Side-chain substitutions in a nanobody directed at the SWIRM domain of SWI3B

The target is the SWIRM domain of SWI3B, a subunit of the SWI/SNF chromatin-remodelling complex of Arabidopsis thaliana.

Target sequence: IHVPSYSSWFSWTDINDCEVRSLPEFFDSRSSSKNPKFYLYLRNSIIKQYRDDHPRKISFTDVRRTLVSDVVSIRRVFDFLDSWGLINYNSSASAKPL

The binder is a nanobody (VHH), with the starting sequence: EVQLVESGGGLVKPGGSLRLSCAASGFTESEVILFWFRQAPGKEREFVSAITRRGSTFYADSVKGRFTISRDNAKNSLYLQMNSLRAEDTAVYYCVTLVFPDDEPYQYWGQGTLVTVSS

Predicted complex (target, then binder):
């Protein structure tokens, strides 16, 4: 699996500061349903689904068929992963997350 | 098979301290993130704290500065040091893990240990 060099921070069993900064709703305890455990479930499930069907790209609709969760949280995590090239990375596409 | 057993709960006065322990078996270091959750009577389970394999820690705002999570990977043990306890901390405390065998996430929950903060 090709991932960009700027995404080498990714770990199945850890959470990087960039994740906390980009997706603070899972770490600020404002919602009982949004917490670090839920985030890890979404993140790792989406990445596994993509890698199981690589090199085929995964759509937001594909993820929604397999994950039973609120649409907003899935969208936020999906878009974050896409922006970092942890899913749907094409080595000829080089847009770097801000 | 993952098994989690909590201990250390009890009755304590406001301002007091307790240390919870969780003995874990059957998990691998590469696939396990450890959590404390709690459930007060009549309320939903709520996140308390998490610790990753590398030792990064996360806390609910309501416990930051009072509770400290730690783990001992060699002993497969998880701890929660609870200081400055308040009545609202009264709950059953659960040790929880999330594992990713194969393609599916699984959750494992301990049976819980009761913490009562009361004068």
């Amino acid at each position: 699996i090709h991932v960009p060099s700027y995404s080498s921070w990714f770990s199945w069993t850890d959470i990087n500061d960039c994740e906390v900064r980009s997706l603070p709703e899972f770490f600020d305890s404002r919602s009982s349903s949004k917490n670090p455990k839920f985030y890890l479930y979404l993140r790792n499930s989406i990445i596994k689904q993509y890698r199981d069907d690589h090199p085929r790209k995964i759509s937001f609709t594909d993820v929604r068929r397999t994950l039973v969760s609120d649409v907003v949280s899935i969208r936020r995590v999906f878009d974050f992963l896409d922006s970092w090239g942890l899913i749907n990375y094409n080595s000829s596409a080089s847009a770097k997350p801000l | 098979e993952v098994q989690l057993v909590e201990s250390g709960g009890g009755l304590v006065k406001p301002g007091g301290s307790l240390r919870l322990s969780c003995a874990a078996s059957g998990f691998t270091e590469s696939e396990v993130i450890l959590f404390w959750f709690r459930q007060a009577p009549g309320k939903e389970r709520e996140f308390v704290s998490a610790i990753t394999r590398r030792g990064s820690t996360f806390y609910a705002d309501s416990v930051k500065g009072r509770f400290t999570i730690s783990r001992d990977n060699a002993k497969n043990s998880l701890y929660l040091q609870m200081n400055s306890l308040r009545a609202e901390d009264t709950a059953v405390y659960y040790c929880v893990t999330l594992v990713f065998p194969d393609d599916e996430p699984y959750q494992y929950w301990g049976q819980g240990t009761l913490v009562t903060v009361s004068s």

The site combines target loop residues, including Thr13, Asp14, Ile15 and Ser29, with helical residues such as Phe27, Pro36, Lys37, Leu40, Asn44 and Lys48. The nanobody meets it with its framework and all three complementarity-determining regions (CDRs). Numbering is sequential along each chain and follows no antibody scheme. All structures and outcomes described here come from computation, and none has been measured.

Step 1. Relative to the starting design, Val32Gln gives an approximately equivalent predicted binder. Val32, in CDR1, only grazes target Thr13, and the longer, polar glutamine finds no stable partner. Little appears to depend on the valine, and the starting sequence remains the working design.

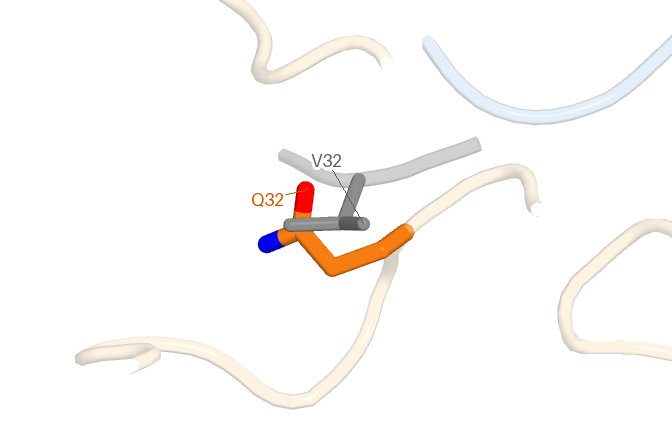
Val32Gln is shown with the old side chain in gray and the new one in orange; target residues, blue in other close-ups, are too distant to be drawn. Here and below, any dashes link polar atoms that lie close in one sampled model; the discussion ignores those that don't recur across predictions.

Step 2. The binder bearing Ser30His, Phe35Trp and Phe100Asp is predicted to engage the target less tightly than the working design does. Beforehand, Ser30 of CDR1 brushes target Thr13, Phe35 lies against target Lys37, and Phe100 of CDR3 rests on target Asn44. The variant cannot be placed reliably, so its contacts are unknown. Crowding by the larger indole or the cost of burying a carboxylate could be responsible. The substitutions are discarded.

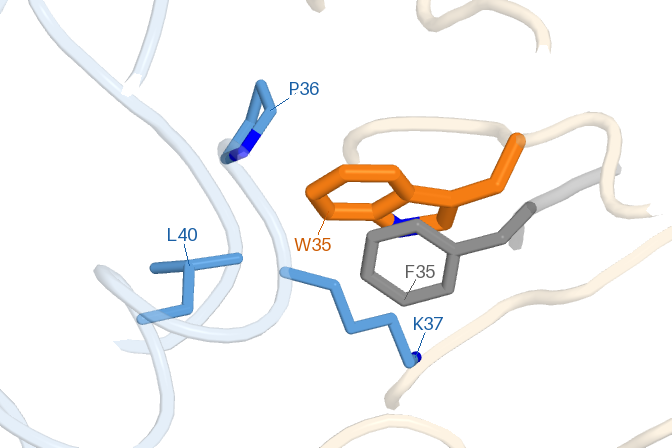
Phe35Trp is shown with target Pro36, Lys37 and Leu40.

Step 3. Arg53Glu, Phe58Met and Leu98Tyr: a worse binder, by prediction. In the working design, Arg53 of CDR2 skims target Thr13, Phe58 sits among target Ile15, Phe27 and Pro36, and Leu98 of CDR3 meets target Leu40. No dependable binding mode emerges for the variant. Removing an aromatic ring from a hydrophobic patch is a plausible cause, although the charge reversal and the bulkier tyrosine cannot be excluded. None is retained.

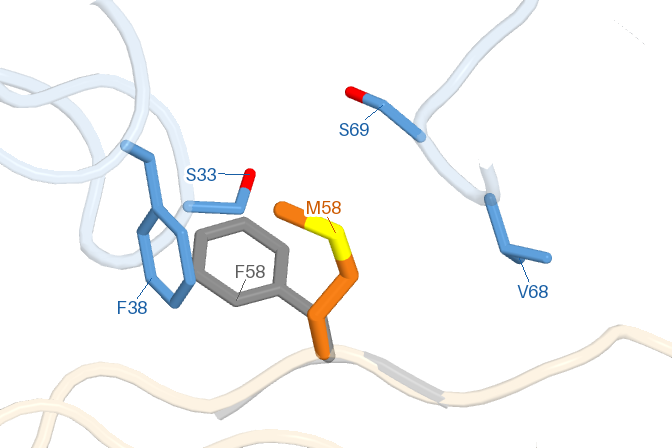
Phe58Met is shown with target Ser33, Phe38, Val68 and Ser69, with the old binder laid onto the new pose.

Step 4. There is reason to expect that Ile33Met makes binding stronger. Ile33, in CDR1, contacts target Thr13 and Leu40. Methionine instead lies against target Ile15, and its backbone hydrogen-bonds to that of Thr13. Binder Glu31 and Arg53 gain backbone hydrogen bonds to target Thr13 and Asp14, respectively, while Asp14 loses its hydrogen bond with binder Thr52 and its salt bridge with binder Arg54. The flexible, unbranched side chain may let CDR1 settle more closely along the target loop. Met33 enters the working design.

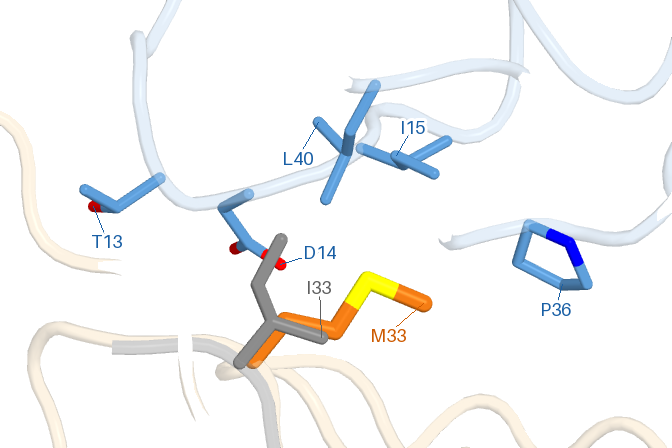
Ile33Met is shown with target Thr13, Asp14, Ile15, Pro36 and Leu40, with the old binder laid onto the new pose.

Step 5. If Pro105Val is applied, predicted binding will probably go down. Pro105, in CDR3, has no persistent contact at this stage, whereas valine reaches target Lys48. However, the backbone hydrogen bond between binder Met33 and target Thr13 disappears, as does the contact of binder Ala50 with target Pro36. These losses may outweigh the local gain, and proline stays.

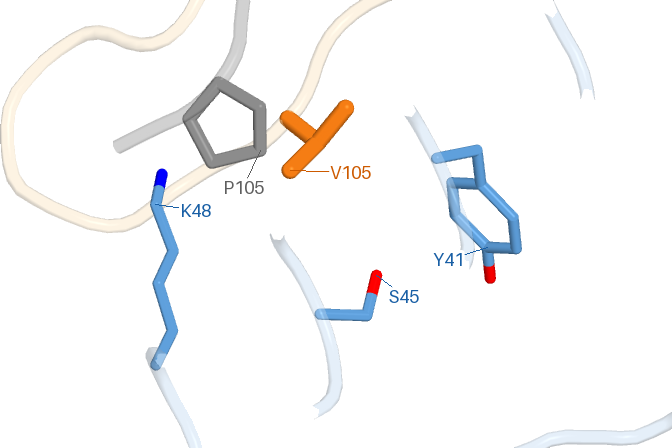
Pro105Val is shown with target Tyr41, Ser45 and Lys48.

Step 6. Relative to the working design, Val32His leaves predicted binding about the same. Valine now rests against target Thr13, and histidine does likewise. Elsewhere, new CDR3 contacts accompany lost hydrogen bonds in CDR1 and CDR2, and the changes may cancel. The working design keeps valine.

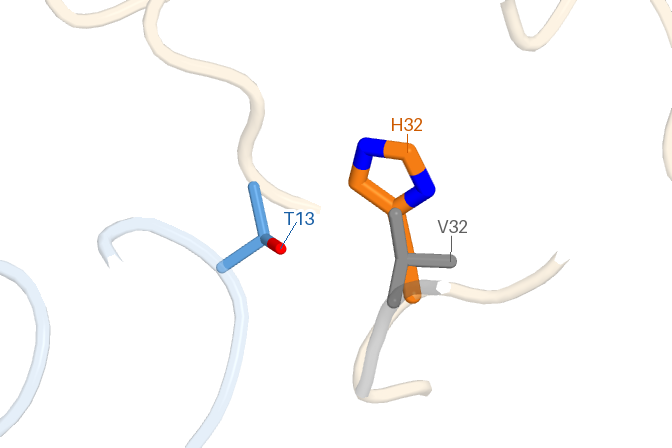
Val32His is shown beside target Thr13.

Step 7. The binder bearing Met33Leu, Phe58Ile and Phe100Leu is expected to engage the target far less tightly than the working design does. All three original residues have partners on the target: Thr13 and Ile15 for Met33; Val20, Phe27 and Pro36 for Phe58; and Trp12 and Asn44 for Phe100. The variant has no trustworthy placement and is rejected. Since every replacement is hydrophobic, the result suggests that shape matters at one or more of these positions.

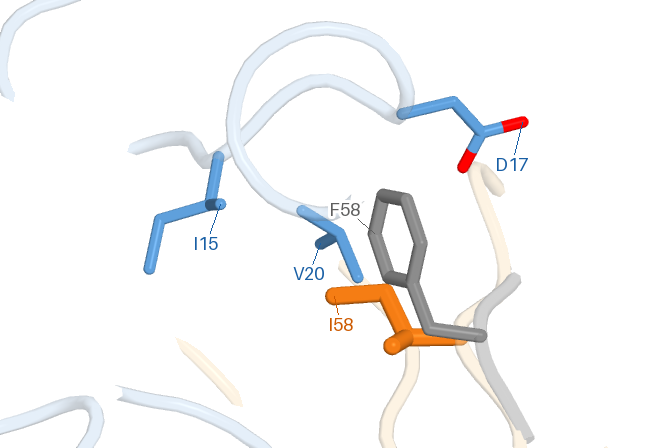
Phe58Ile is shown with target Ile15, Asp17 and Val20, with the old binder laid onto the new pose.

Step 8. Val32Leu, Thr52Tyr and Phe100Leu: a far worse predicted binder. Val32 and Phe100 start with the contacts just described, while Thr52 of CDR2 lightly touches target Asp14 and Ile15. The new complex is too uncertain to interpret. Phe100Leu is shared with the preceding step, which casts suspicion on it, but a tyrosine at position 52 might also crowd the target loop. The working design is unchanged.

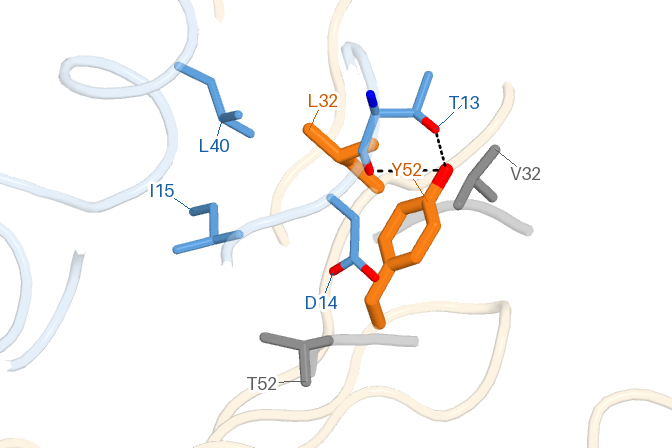
Thr52Tyr and Val32Leu are shown with target Thr13, Asp14, Ile15 and Leu40.

Step 9. Together, Val32Tyr, Phe100Ala and Asp103Glu are expected to make binding much stronger. Tyr32 only grazes target Thr13 and Asp14. Ala100 keeps the contact with target Trp12 but gives up Asn44. Where Asp103 has a backbone hydrogen bond to target Lys48, Glu103 lies against Trp12 and forms a salt bridge with target Arg51. Binder Pro105 also comes to rest on Trp12. One inference is that the small alanine lets CDR3 gather around the indole and bring an acid to the arginine, although no substitution can be credited separately. All three are carried forward.

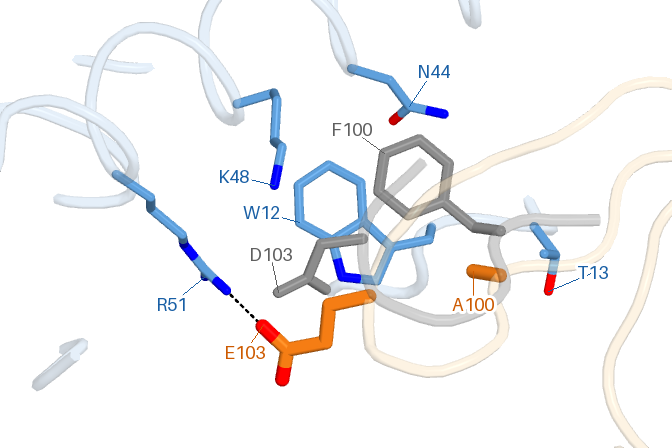
Phe100Ala and Asp103Glu are shown with target Trp12, Thr13, Asn44, Lys48 and Arg51.

Step 10. If Pro105Tyr is applied, binding is predicted to go down. Proline contacts target Trp12 and Asn44; tyrosine keeps Asn44 but exchanges Trp12 for target Leu40 and Tyr41. Binder Phe35 meanwhile loses Leu40. The large ring appears to displace useful packing, and it is not adopted.

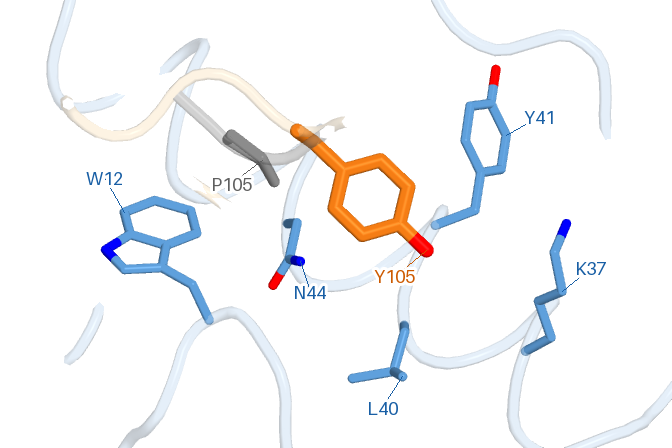
Pro105Tyr is shown with target Trp12, Lys37, Leu40, Tyr41 and Asn44.

Step 11. Relative to the working design, Thr52Arg, Leu98Tyr and Val99Asn give a roughly equivalent predicted binder. Unlike the marginal threonine, Arg52 hydrogen-bonds to the backbone of target Ile15 and forms a salt bridge with target Asp17. Tyr98 preserves the leucine's contacts with target Thr13 and Leu40 and adds a hydrogen bond to the backbone of target Tyr41. Residue 99 remains at the fringe of Thr13. The new polar bonds may merely offset the cost of shedding water and the loss of binder Arg53's hydrogen bond to target Asp14. The set is not kept.

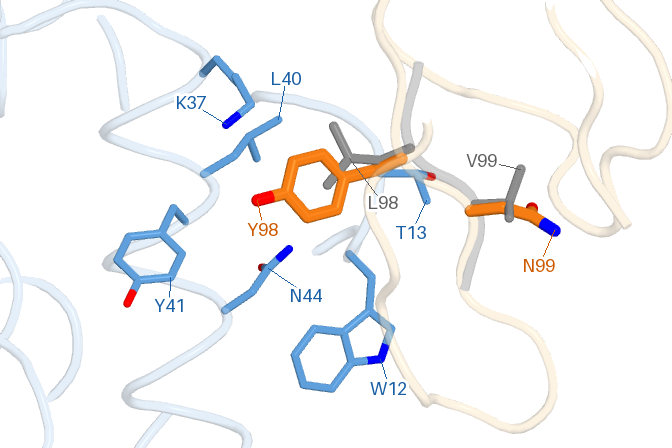
Leu98Tyr and Val99Asn are shown with target Trp12, Thr13, Lys37, Leu40, Tyr41 and Asn44.

Step 12. The binder bearing Tyr32Gln, Ser56Thr and Glu104Asp is modelled as engaging the target about as tightly as the working design does. Gln32 contacts target Thr13 more fully than tyrosine, but Thr56 loses the serine's hydrogen bond to target Asp17, and the shorter Asp104 loses the salt bridge to target Lys48. New salt bridges from binder Arg53 and Arg54 to target Asp14 and Asp17 may compensate. The working design stands.

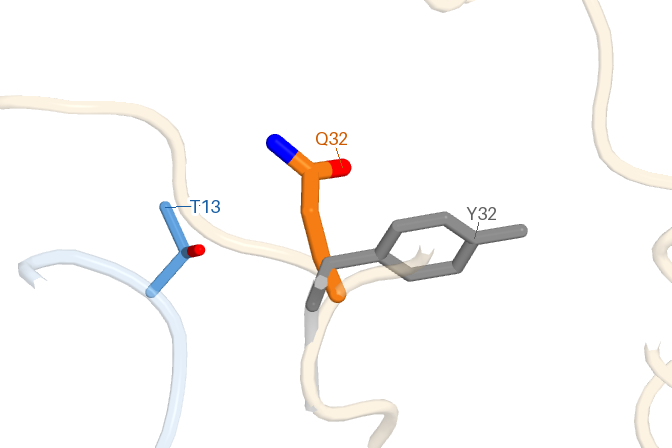
Tyr32Gln is shown beside target Thr13.

Step 13. Arg53His, Phe58Trp and Tyr59Leu, all in CDR2: a slightly worse binder, as computed. His53 retains the backbone hydrogen bond to target Asp14, Trp58 still covers target Val20, Phe27 and Pro36, and Leu59 turns a faint contact with target Ser29 into a backbone hydrogen bond. These contacts do not explain the decline, though binder Phe35 loses target Leu40 and binder Lys64 loses its bond to Ser29. The variant is set aside.

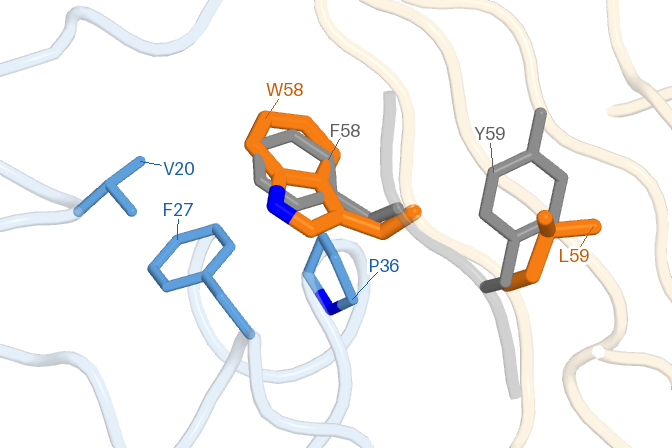
Phe58Trp and Tyr59Leu are shown with target Val20, Phe27 and Pro36.

Step 14. There is reason to expect that Tyr32Gln, Glu103Asp and Pro105Val make binding slightly stronger. Gln32 again sits more fully against target Thr13. Asp103 keeps the packing on target Trp12 and the salt bridge with target Arg51, and adds a hydrogen bond to Trp12. Val105 takes over the proline's contacts with target Trp12 and Asn44. The added bond may account for the gain, but it is not isolated. The contrast with step 5 suggests that the effect of valine depends on the surrounding loop. All three join the working design.

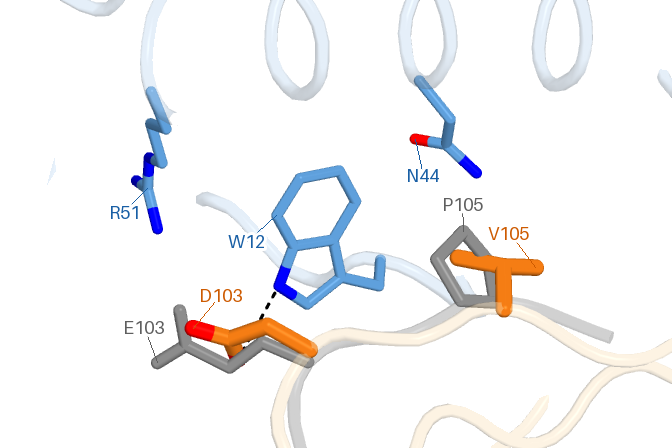
Glu103Asp and Pro105Val are shown with target Trp12, Asn44 and Arg51.

Step 15. If Phe35Glu, Arg53Ala and Phe58Ile are applied, predicted binding falls steeply. In the working design, Phe35 spans target Pro36, Lys37 and Leu40, Arg53 has its backbone hydrogen bond to target Asp14, and Phe58 covers target Val20, Phe27 and Pro36. The variant yields no credible complex and is discarded. Removing both rings that flank Pro36, with a charge in place of one, plausibly dismantles the hydrophobic centre of the interface.

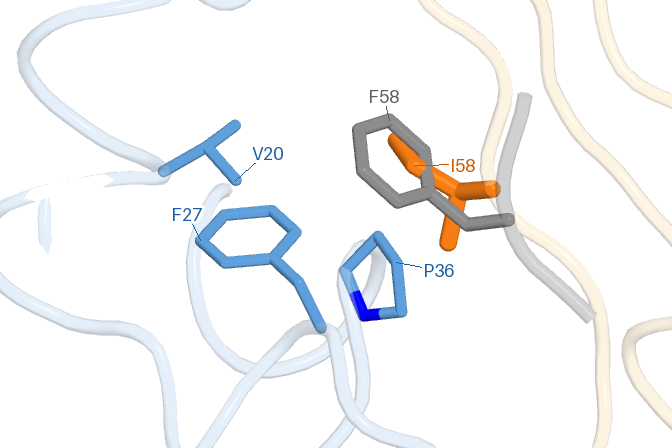
Phe58Ile is shown with target Val20, Phe27 and Pro36.

The best design overall is that of step 14, which differs from the start by Val32Gln, Ile33Met, Phe100Ala and Pro105Val, position 103 having returned to aspartate. Its interface is modelled with confidence, and it is predicted to bind far better than the starting design.

Final sequence: EVQLVESGGGLVKPGGSLRLSCAASGFTESEQMLFWFRQAPGKEREFVSAITRRGSTFYADSVKGRFTISRDNAKNSLYLQMNSLRAEDTAVYYCVTLVAPDDEVYQYWGQGTLVTVSS

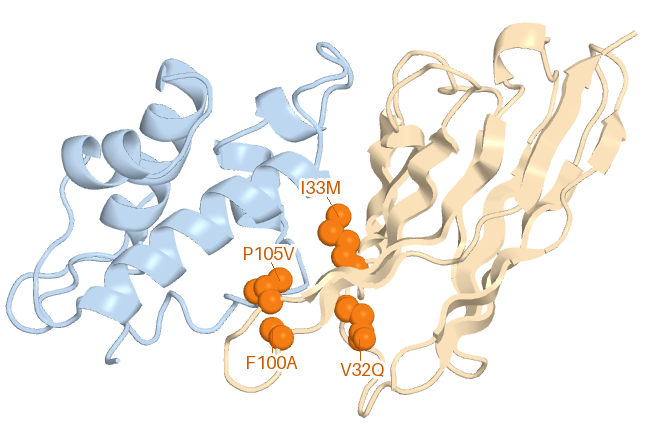
The final complex is shown with the target in pale blue, the binder in pale orange and the side chains that differ from the start as orange spheres.

The predictions favor a binder with aromatic residues around target Pro36, namely Phe35 and Phe58 supported by framework Phe47. Every variant altering position 35 or 58 fares worse, though always alongside other substitutions, and the mildest loss keeps a ring at 58. Along the target loop from Thr13 to Ile15, the predictions prefer methionine to isoleucine at binder position 33, while position 32 accepts varied side chains. In CDR3 they favor a compact arrangement around target Trp12: alanine at 100, either acid at 103 facing target Arg51, and proline or, in this setting, valine at 105. They argue against tyrosine at 105 and, from combined substitutions only, against leucine or aspartate at 100, non-aromatic residues at 58, and tryptophan or glutamate at 35.